Redesigning a minibinder for a Streptomyces TetR domain

The target is a Streptomyces protein containing a tetracycline repressor (TetR) C-terminal domain, and the binder is a 94-residue minibinder. The site spans the target's N-terminus, its first helix and nearby residues from later in the chain.

Target sequence: MDTKDDLLELALDRAFGELVLPGEGAGEDWRDRLRMLAKEYRAVLVRHPWVSPLAGTFLNIGPHSLDFSLAVQRVIRGTGLPAHGQTGVIAAVFQFVYGFGTIEGHFIQRCASAGMTQDEYFRHAMSAVSETPELGELVQQSADLMEARGGDTVEEMRERDFTYALETLIAGIEVMVDRG

Starting binder: DEEETIRVILRILDNDEFDSTEVQALIFAIEEDAEGFPDHFPEVIERLIEVVAAFLKEDGVSEEEIEEYMKFVKRLGDSDNADEVLEALKKLLS

Here is the predicted structure of the unmutated complex.
């Protein structure tokens, strides 16, 4: 280790070391393995909001990053997808998780900076938008969608959205496996 | 070699510029090593304080406010509250 970039790459790979990966003796169902990987990756992105911008900057070839990549490849090979579809499915799932966890972590960090809970921050933001007549219909549409999600807390709504989206992707993988 | 690792960290802290993402990653990396380097931890913390202060100045925080924040953080360090110092620095970066 000699440079700032070396130290940052070390920090990034140590954060990937927090991931709990499916191993020998884990469930054999690829769906459960994929859910585990997606949840773990989301959790690291949320716990360490500094991870996502660095993950896009470096090659991510440290030992923990490689272990994660290999675990992902093993799970996707176990789906029965044709080889030419595997990398696209990996991208679909893990770019979704990357975007979801990055936005979640950033939002939590903004709430902390404002000294607010997530629910307080969200209501504050919606109040400011509702004062703009052009945006009134958009705000109403957003409120209707939030009620459809269950309408309780930001955390509860986010968890429901993550689960539904991930299950949608899993169902899509099943369809692609059936098509051969 | 723990001594050489600390010297490299101190050199990086002295000679490089950092943005908010990089400072947060740096604090995380140092936290992981802090338990292994108790004799050098005060020196590393002092340099971290200087890096965070420079970031706050660049971010437009007044010199007077920075001085107040750093006085508070240094008092925590004088009481061997390393975890509280690191948490305080993280909050200032939020």
């Amino acid at each position: 280790m000699d440079t700032k970039d070396d130290l940052l790459e070390l920090a990034l790979d140590r954060a990937f070391g927090e991931l709990v990966l499916p191993g020998e003796g884990a469930g054999e169902d690829w769906r459960d393995r994929l859910r585990m990987l997606a949840k773990e990756y989301r959790a690291v992105l949320v716990r360490h909001p500094w991870v996502s911008p660095l993950a896009g900057t470096f090659l991510n070839i440290g030992p923990h990053s490689l272990d994660f990549s290999l675990a992902v490849q093993r799970v996707i090979r176990g789906t029965g997808l044709p080889a030419h579809g595997q990398t696209g499915v990996i991208a679909a799932v893990f770019q979704f998780v990357y975007g979801f966890g990055t936005i979640e972590g950033h939002f939590i960090q903004r709430c902390a900076s404002a000294g607010m809970t997530q629910d307080e921050y969200f209501r504050h933001a919606m109040s400011a938008v509702s004062e703009t007549p052009e945006l009134g219909e958009l705000v109403q549409q957003s409120a209707d969608l939030m009620e459809a999600r269950g309408g309780d807390t930001v955390e509860e709504m986010r968890e429901r959205d993550f689960t539904y989206a991930l299950e949608t992707l899993i169902a899509g993988i099943e369809v692609m496996v059936d098509r051969g | 070699d723990e001594e050489e690792t600390i010297r490299v960290i101190l050199r990086i802290l002295d000679n490089d510029e950092f943005d908010s993402t990089e400072v947060q990653a740096l604090i995380f990396a140092i936290e992981e090593d802090a338990e292994g380097f108790p004799d050098h931890f005060p020196e590393v913390i002092e340099r971290l304080i200087e890096v965070v202060a420079a970031f706050l100045k660049e971010d437009g925080v007044s010199e007077e406010e920075i001085e107040e924040y750093m006085k508070f953080v240094k008092r925590l360090g004088d009481s061997d509250n390393a975890d509280e110092v690191l948490e305080a620095l993280k909050k200032l970066l939020s």

All structures and outcomes here are computed, and no affinity has been measured. Each mutant is built on the running best, initially the starting binder, and compared with it. Mutations always refer to the binder.

Problem: Would T21F and E22Y likely compromise the binder's hold?

Solution: Yes, severely, according to the prediction. On the binder's second helix, Thr21 packs against target Trp50, Pro53 and Leu54, while Glu22 forms a salt bridge with target Lys4. The mutant has no reliable pose. Crowding or the lost charge could be responsible.

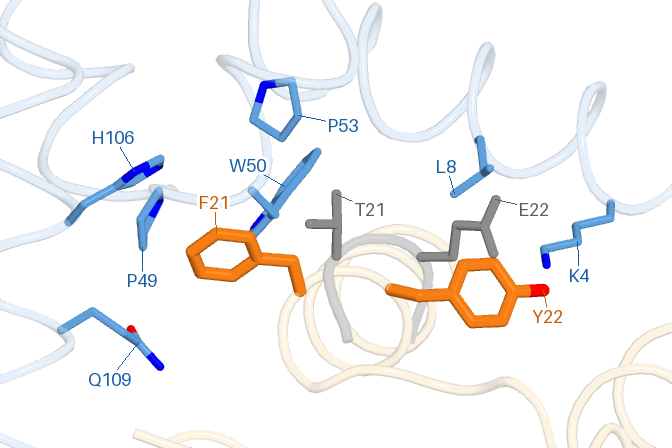
T21F and E22Y near target Lys4, Leu8, Trp50 and Pro53, with old side chains gray, new ones orange and target residues blue. Dashes in these pictures mark polar contacts in a single prediction; the text counts only contacts that most of the models share.

Problem: Does combining T5V, I12V, E22A and Q24G lose or gain affinity?

Solution: Predicted affinity falls sharply, and the binder cannot be placed confidently. Alanine cannot keep the salt bridge to target Lys4, and glycine gives up binder Gln24's packing on target Trp50 and hydrogen bond to Gln109. The first-helix mutations, at 5 and 12, cannot be judged separately.

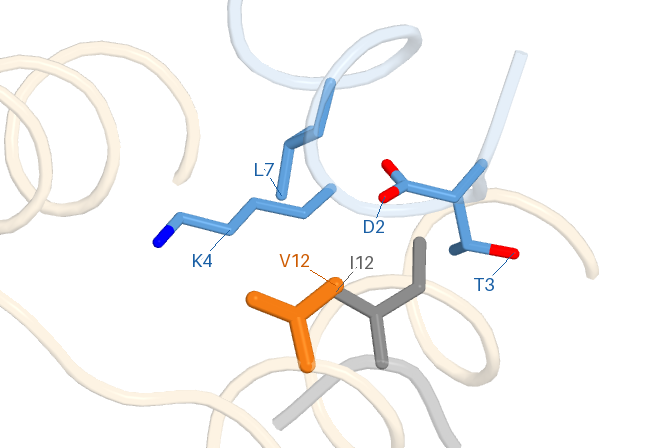
I12V beside target Asp2, Thr3, Lys4 and Leu7.

Problem: Do V8D, T21Q, F28L and A29T improve affinity?

Solution: No, predicted affinity drops. Binder Asp8 and Gln21 make new hydrogen bonds, but Gln21 leaves target Pro53 and Leu54, and binder Thr29 trades target Ala11 for Leu10 and Arg14. Binder Leu28 misses target Ala11, Arg14 and Glu18, which the phenylalanine covers. Lost packing may outweigh the polar gains.

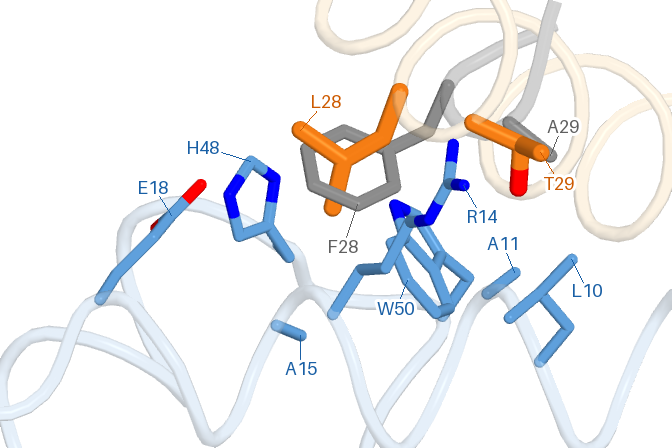
F28L and A29T among target Leu10, Ala11, Arg14, Ala15 and Trp50.

Problem: Would R11K and E22P hurt how the binder sticks?

Solution: Yes, they are predicted to hurt badly, leaving no trustworthy pose. Binder Arg11 hydrogen-bonds to the backbone of target Asp2, which lysine might not reproduce. Proline removes the acid facing target Lys4 and may distort the binder's second helix.

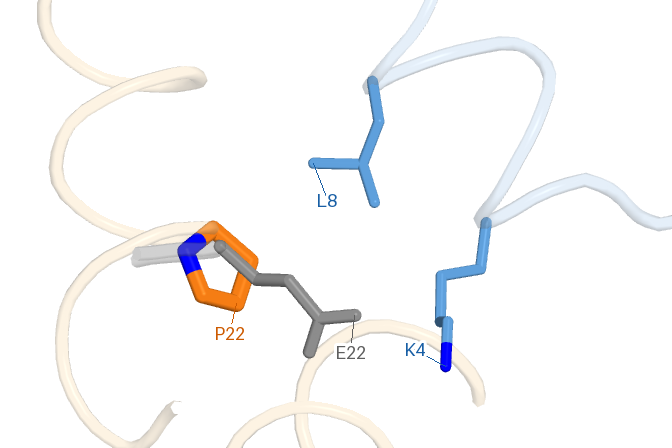
E22P beside target Lys4 and Leu8.

Problem: Briefly, what do D16E, Q24Y, L26V and D33Y do to binding?

Solution: They improve predicted binding, and this mutant becomes the running best. Binder Glu16, in a loop, still touches target Lys4, and binder Val26 still touches target Leu7. Binder Tyr24 drops the hydrogen bond to target Gln109 but offers Trp50 an aromatic partner, a plausible benefit. Position 33 gives up its salt bridge to target Arg14. No single mutation can take the credit.

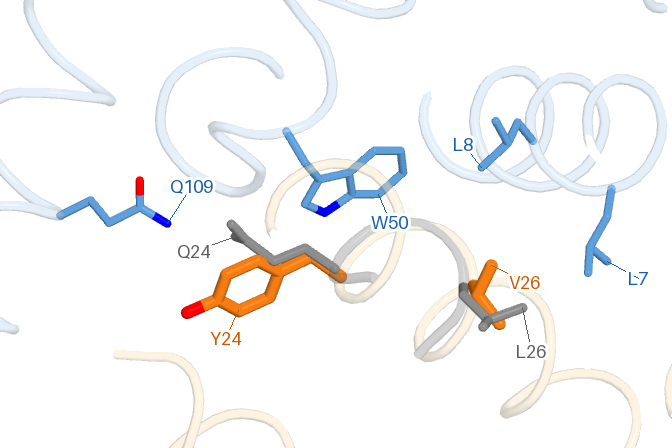
Q24Y and L26V with target Leu7, Leu8, Trp50 and Gln109.

Problem: With R11Y, A25R, F28Y and E31D, would the complex be more or less stable?

Solution: Much less stable in the prediction, with no dependable pose. Tyrosine replaces the arginine that bonds to target Asp2, and a long, charged arginine replaces little binder Ala25 against target Trp50. Either could be disruptive. Position 28 adds a hydroxyl, and binder Glu31 has no steady contact to lose.

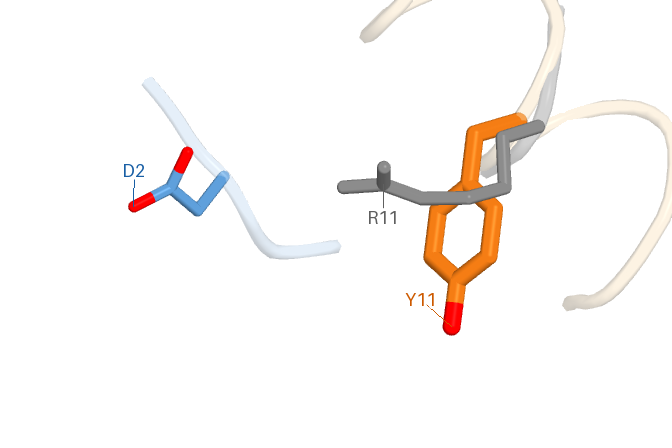
R11Y near target Asp2, with the mutant laid onto the earlier design's pose.

Problem: Are A29L and E32L likely to weaken the hold?

Solution: Unlikely; it is predicted to tighten, making this the running best. Binder Ala29 touches only target Ala11, whereas Leu29 also reaches Leu7 and Leu10. Binder Leu32 still packs on target Arg14, without the glutamate's salt bridge. Fuller coverage of the nonpolar patch probably helps, though the two mutations are not separated.

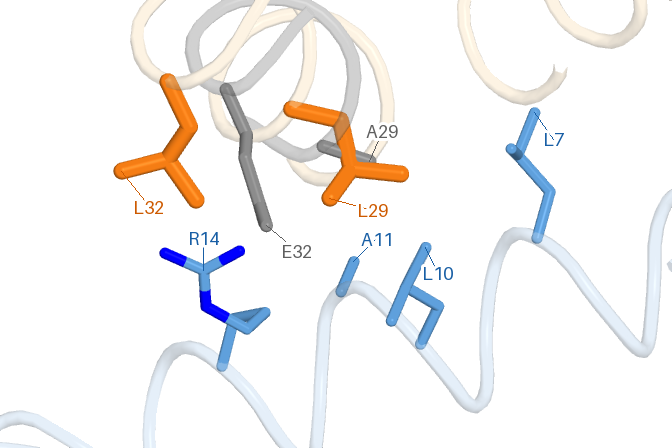
A29L and E32L against target Leu7, Leu10, Ala11 and Arg14.

Problem: Does the E4G, I12W mutant lose or gain affinity?

Solution: It loses predicted affinity. Binder Trp12 trades target Thr3 for Leu8, and binder Phe18 comes away from target Lys4, so the large ring may be awkward here. Position 4 makes no lasting contact either way, but glycine could loosen the first helix.

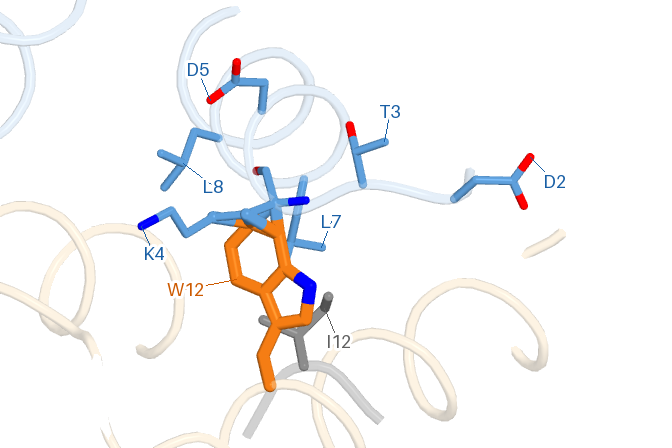
I12W near target Thr3, Lys4, Leu7 and Leu8.

Problem: Can F18Y and L29E improve affinity?

Solution: No, the computed affinity declines. Binder Tyr18 packs on target Lys4 as phenylalanine does. Binder Glu29 keeps the leucine's partners and adds a salt bridge to target Arg14, while binder Tyr33 loses its hydrogen bond to that arginine. Placing a charge against nonpolar residues may cost more than the bridge returns.

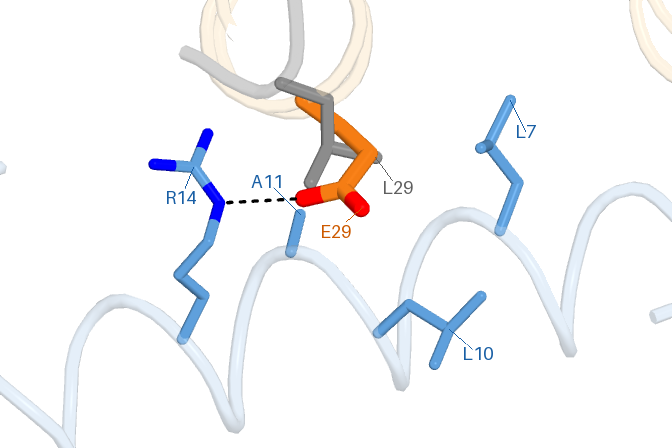
L29E among target Leu7, Leu10, Ala11 and Arg14.

Problem: Would V26L and L32V hurt binding?

Solution: No real effect is predicted, so the running best stays. Binder Leu26 restores packing on target Leu7, which Val26 by now only grazes, and binder Val32 rests on target Arg14 as leucine does. Both positions seem tolerant of modest size changes.

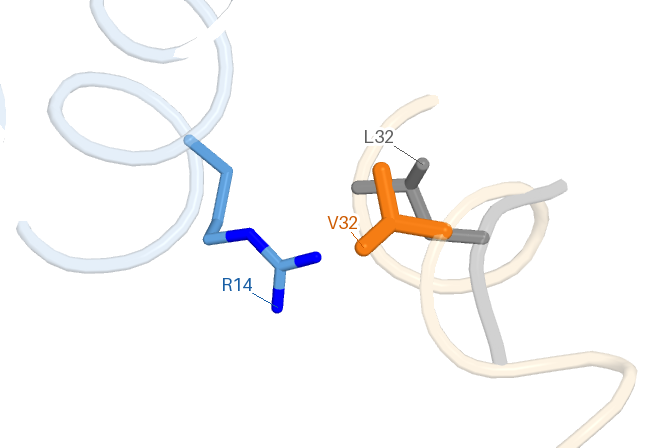
L32V beside target Arg14.

Problem: In short, how do V8A, R11E, Y24Q and Y33R affect binding?

Solution: They greatly impair predicted binding. Binder Ala8 only brushes target Met1, binder Glu11 loses the bond to target Asp2, and binder Arg33 loses the tyrosine's bond to target Arg14. Both new charges may be repelled by those former partners. Binder Gln24 regains its hydrogen bond to target Gln109, without rescuing the mutant.

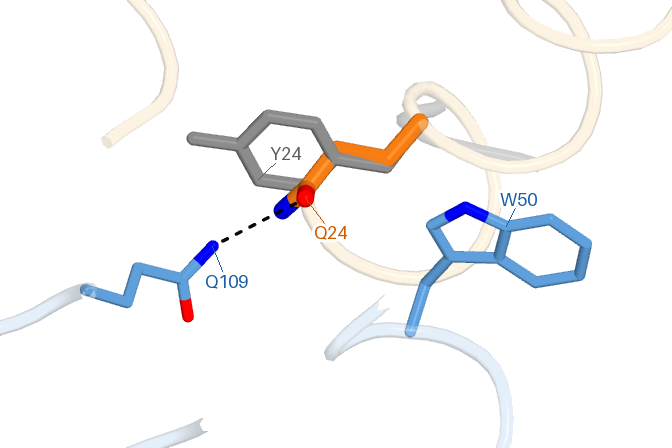
Y24Q with target Trp50 and Gln109.

Problem: If T5I and I12V went in, would the complex be more or less stable?

Solution: More stable, as modelled, and this becomes the running best. Binder position 5 moves from target Met1 to Leu10, a natural partner for isoleucine. Binder Val12 keeps target Lys4 and Leu7 but releases Thr3. I12V also appears in the second mutant, whose large loss therefore probably comes from its other mutations.

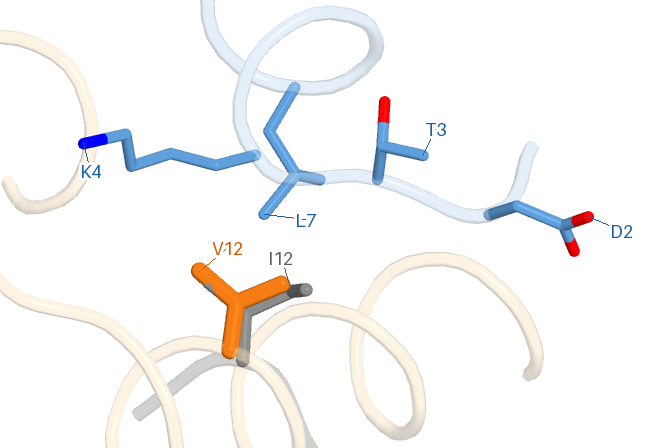
I12V with target Asp2, Thr3, Lys4 and Leu7.

Problem: Would F18K and L29K likely compromise the hold?

Solution: Yes, a large loss is predicted, and no convincing pose emerges. One lysine replaces the ring lying on target Lys4, inviting repulsion. The other replaces the leucine on target Leu7, Leu10 and Ala11, again putting charge where a hydrocarbon seems better suited.

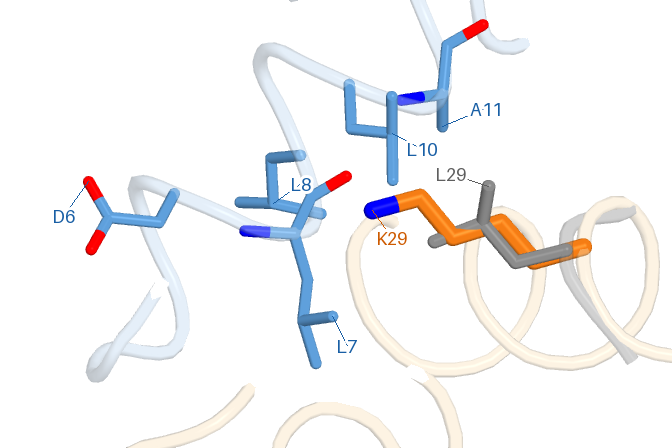
L29K near target Leu7, Leu10 and Ala11, with the mutant laid onto the earlier design's pose.

Problem: Is affinity lost or gained with I9R and F28L?

Solution: A great deal is lost in the prediction. Binder Arg9 keeps target Leu7 and adds a salt bridge to Asp2, but binder Ile5 and Val8 lose packing. Binder Leu28 gives up target Ala11, Glu18 and His48. Both mutants containing F28L fare worse, suggesting that the ring matters, although neither isolates it.

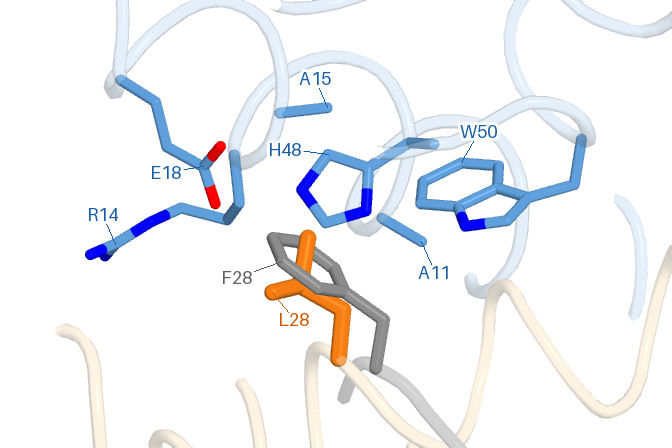
F28L among target Ala11, Arg14, Ala15, Glu18, His48 and Trp50.

Problem: Do V8A and F28Y improve affinity?

Solution: No, predicted affinity is about steady, and the running best stays. Binder Ala8 keeps target Met1 but loses Asp2 and Leu7. Binder Tyr28 preserves the ring's packing and hydrogen-bonds to target Glu18 and the backbone of Arg14 and Ala15. The effects may cancel, or both may be small.

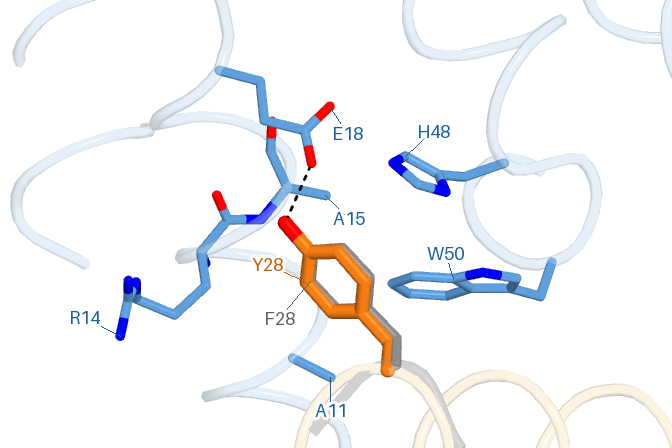
F28Y among target Ala11, Arg14, Ala15, Glu18, His48 and Trp50.

The overall best carries T5I, I12V, D16E, Q24Y, L26V, A29L, E32L and D33Y. It has a confidently modelled interface and is predicted to bind far better than the starting binder.

Final binder: DEEEIIRVILRVLDNEEFDSTEVYAVIFLIELYAEGFPDHFPEVIERLIEVVAAFLKEDGVSEEEIEEYMKFVKRLGDSDNADEVLEALKKLLS

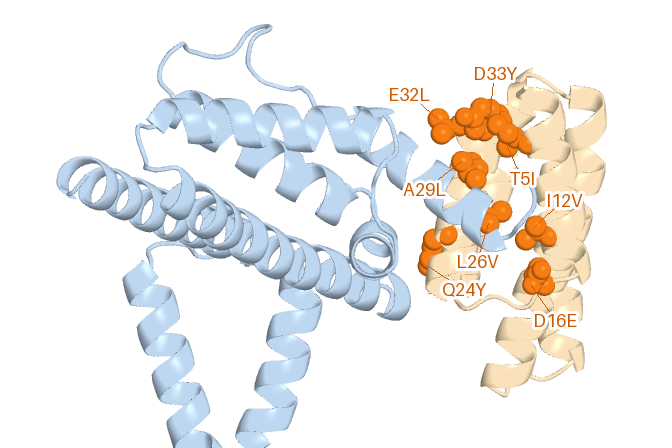
The final complex, with the target pale blue, the binder pale orange and side chains that differ from the start as orange spheres.

Since the mutations come in groups, preferences at individual positions are inferences. The predictions favor nonpolar coverage of the target's first helix, with binder Leu29 on target Leu7, Leu10 and Ala11, binder Ile5 on target Leu10, and modest aliphatic residues at binder positions 9, 12 and 32. Binder position 28 suits an aromatic ring between that helix and target His48 and Trp50. Around that tryptophan, they favor binder Tyr24 with small residues at 21 and 25.

They also favor keeping binder Glu22 and Phe18 against target Lys4, and binder Arg11 at the target's N-terminal backbone. The things to avoid are charge at binder position 29, leucine at 28, tryptophan at 12, and giving up packing to gain a salt bridge or hydrogen bond.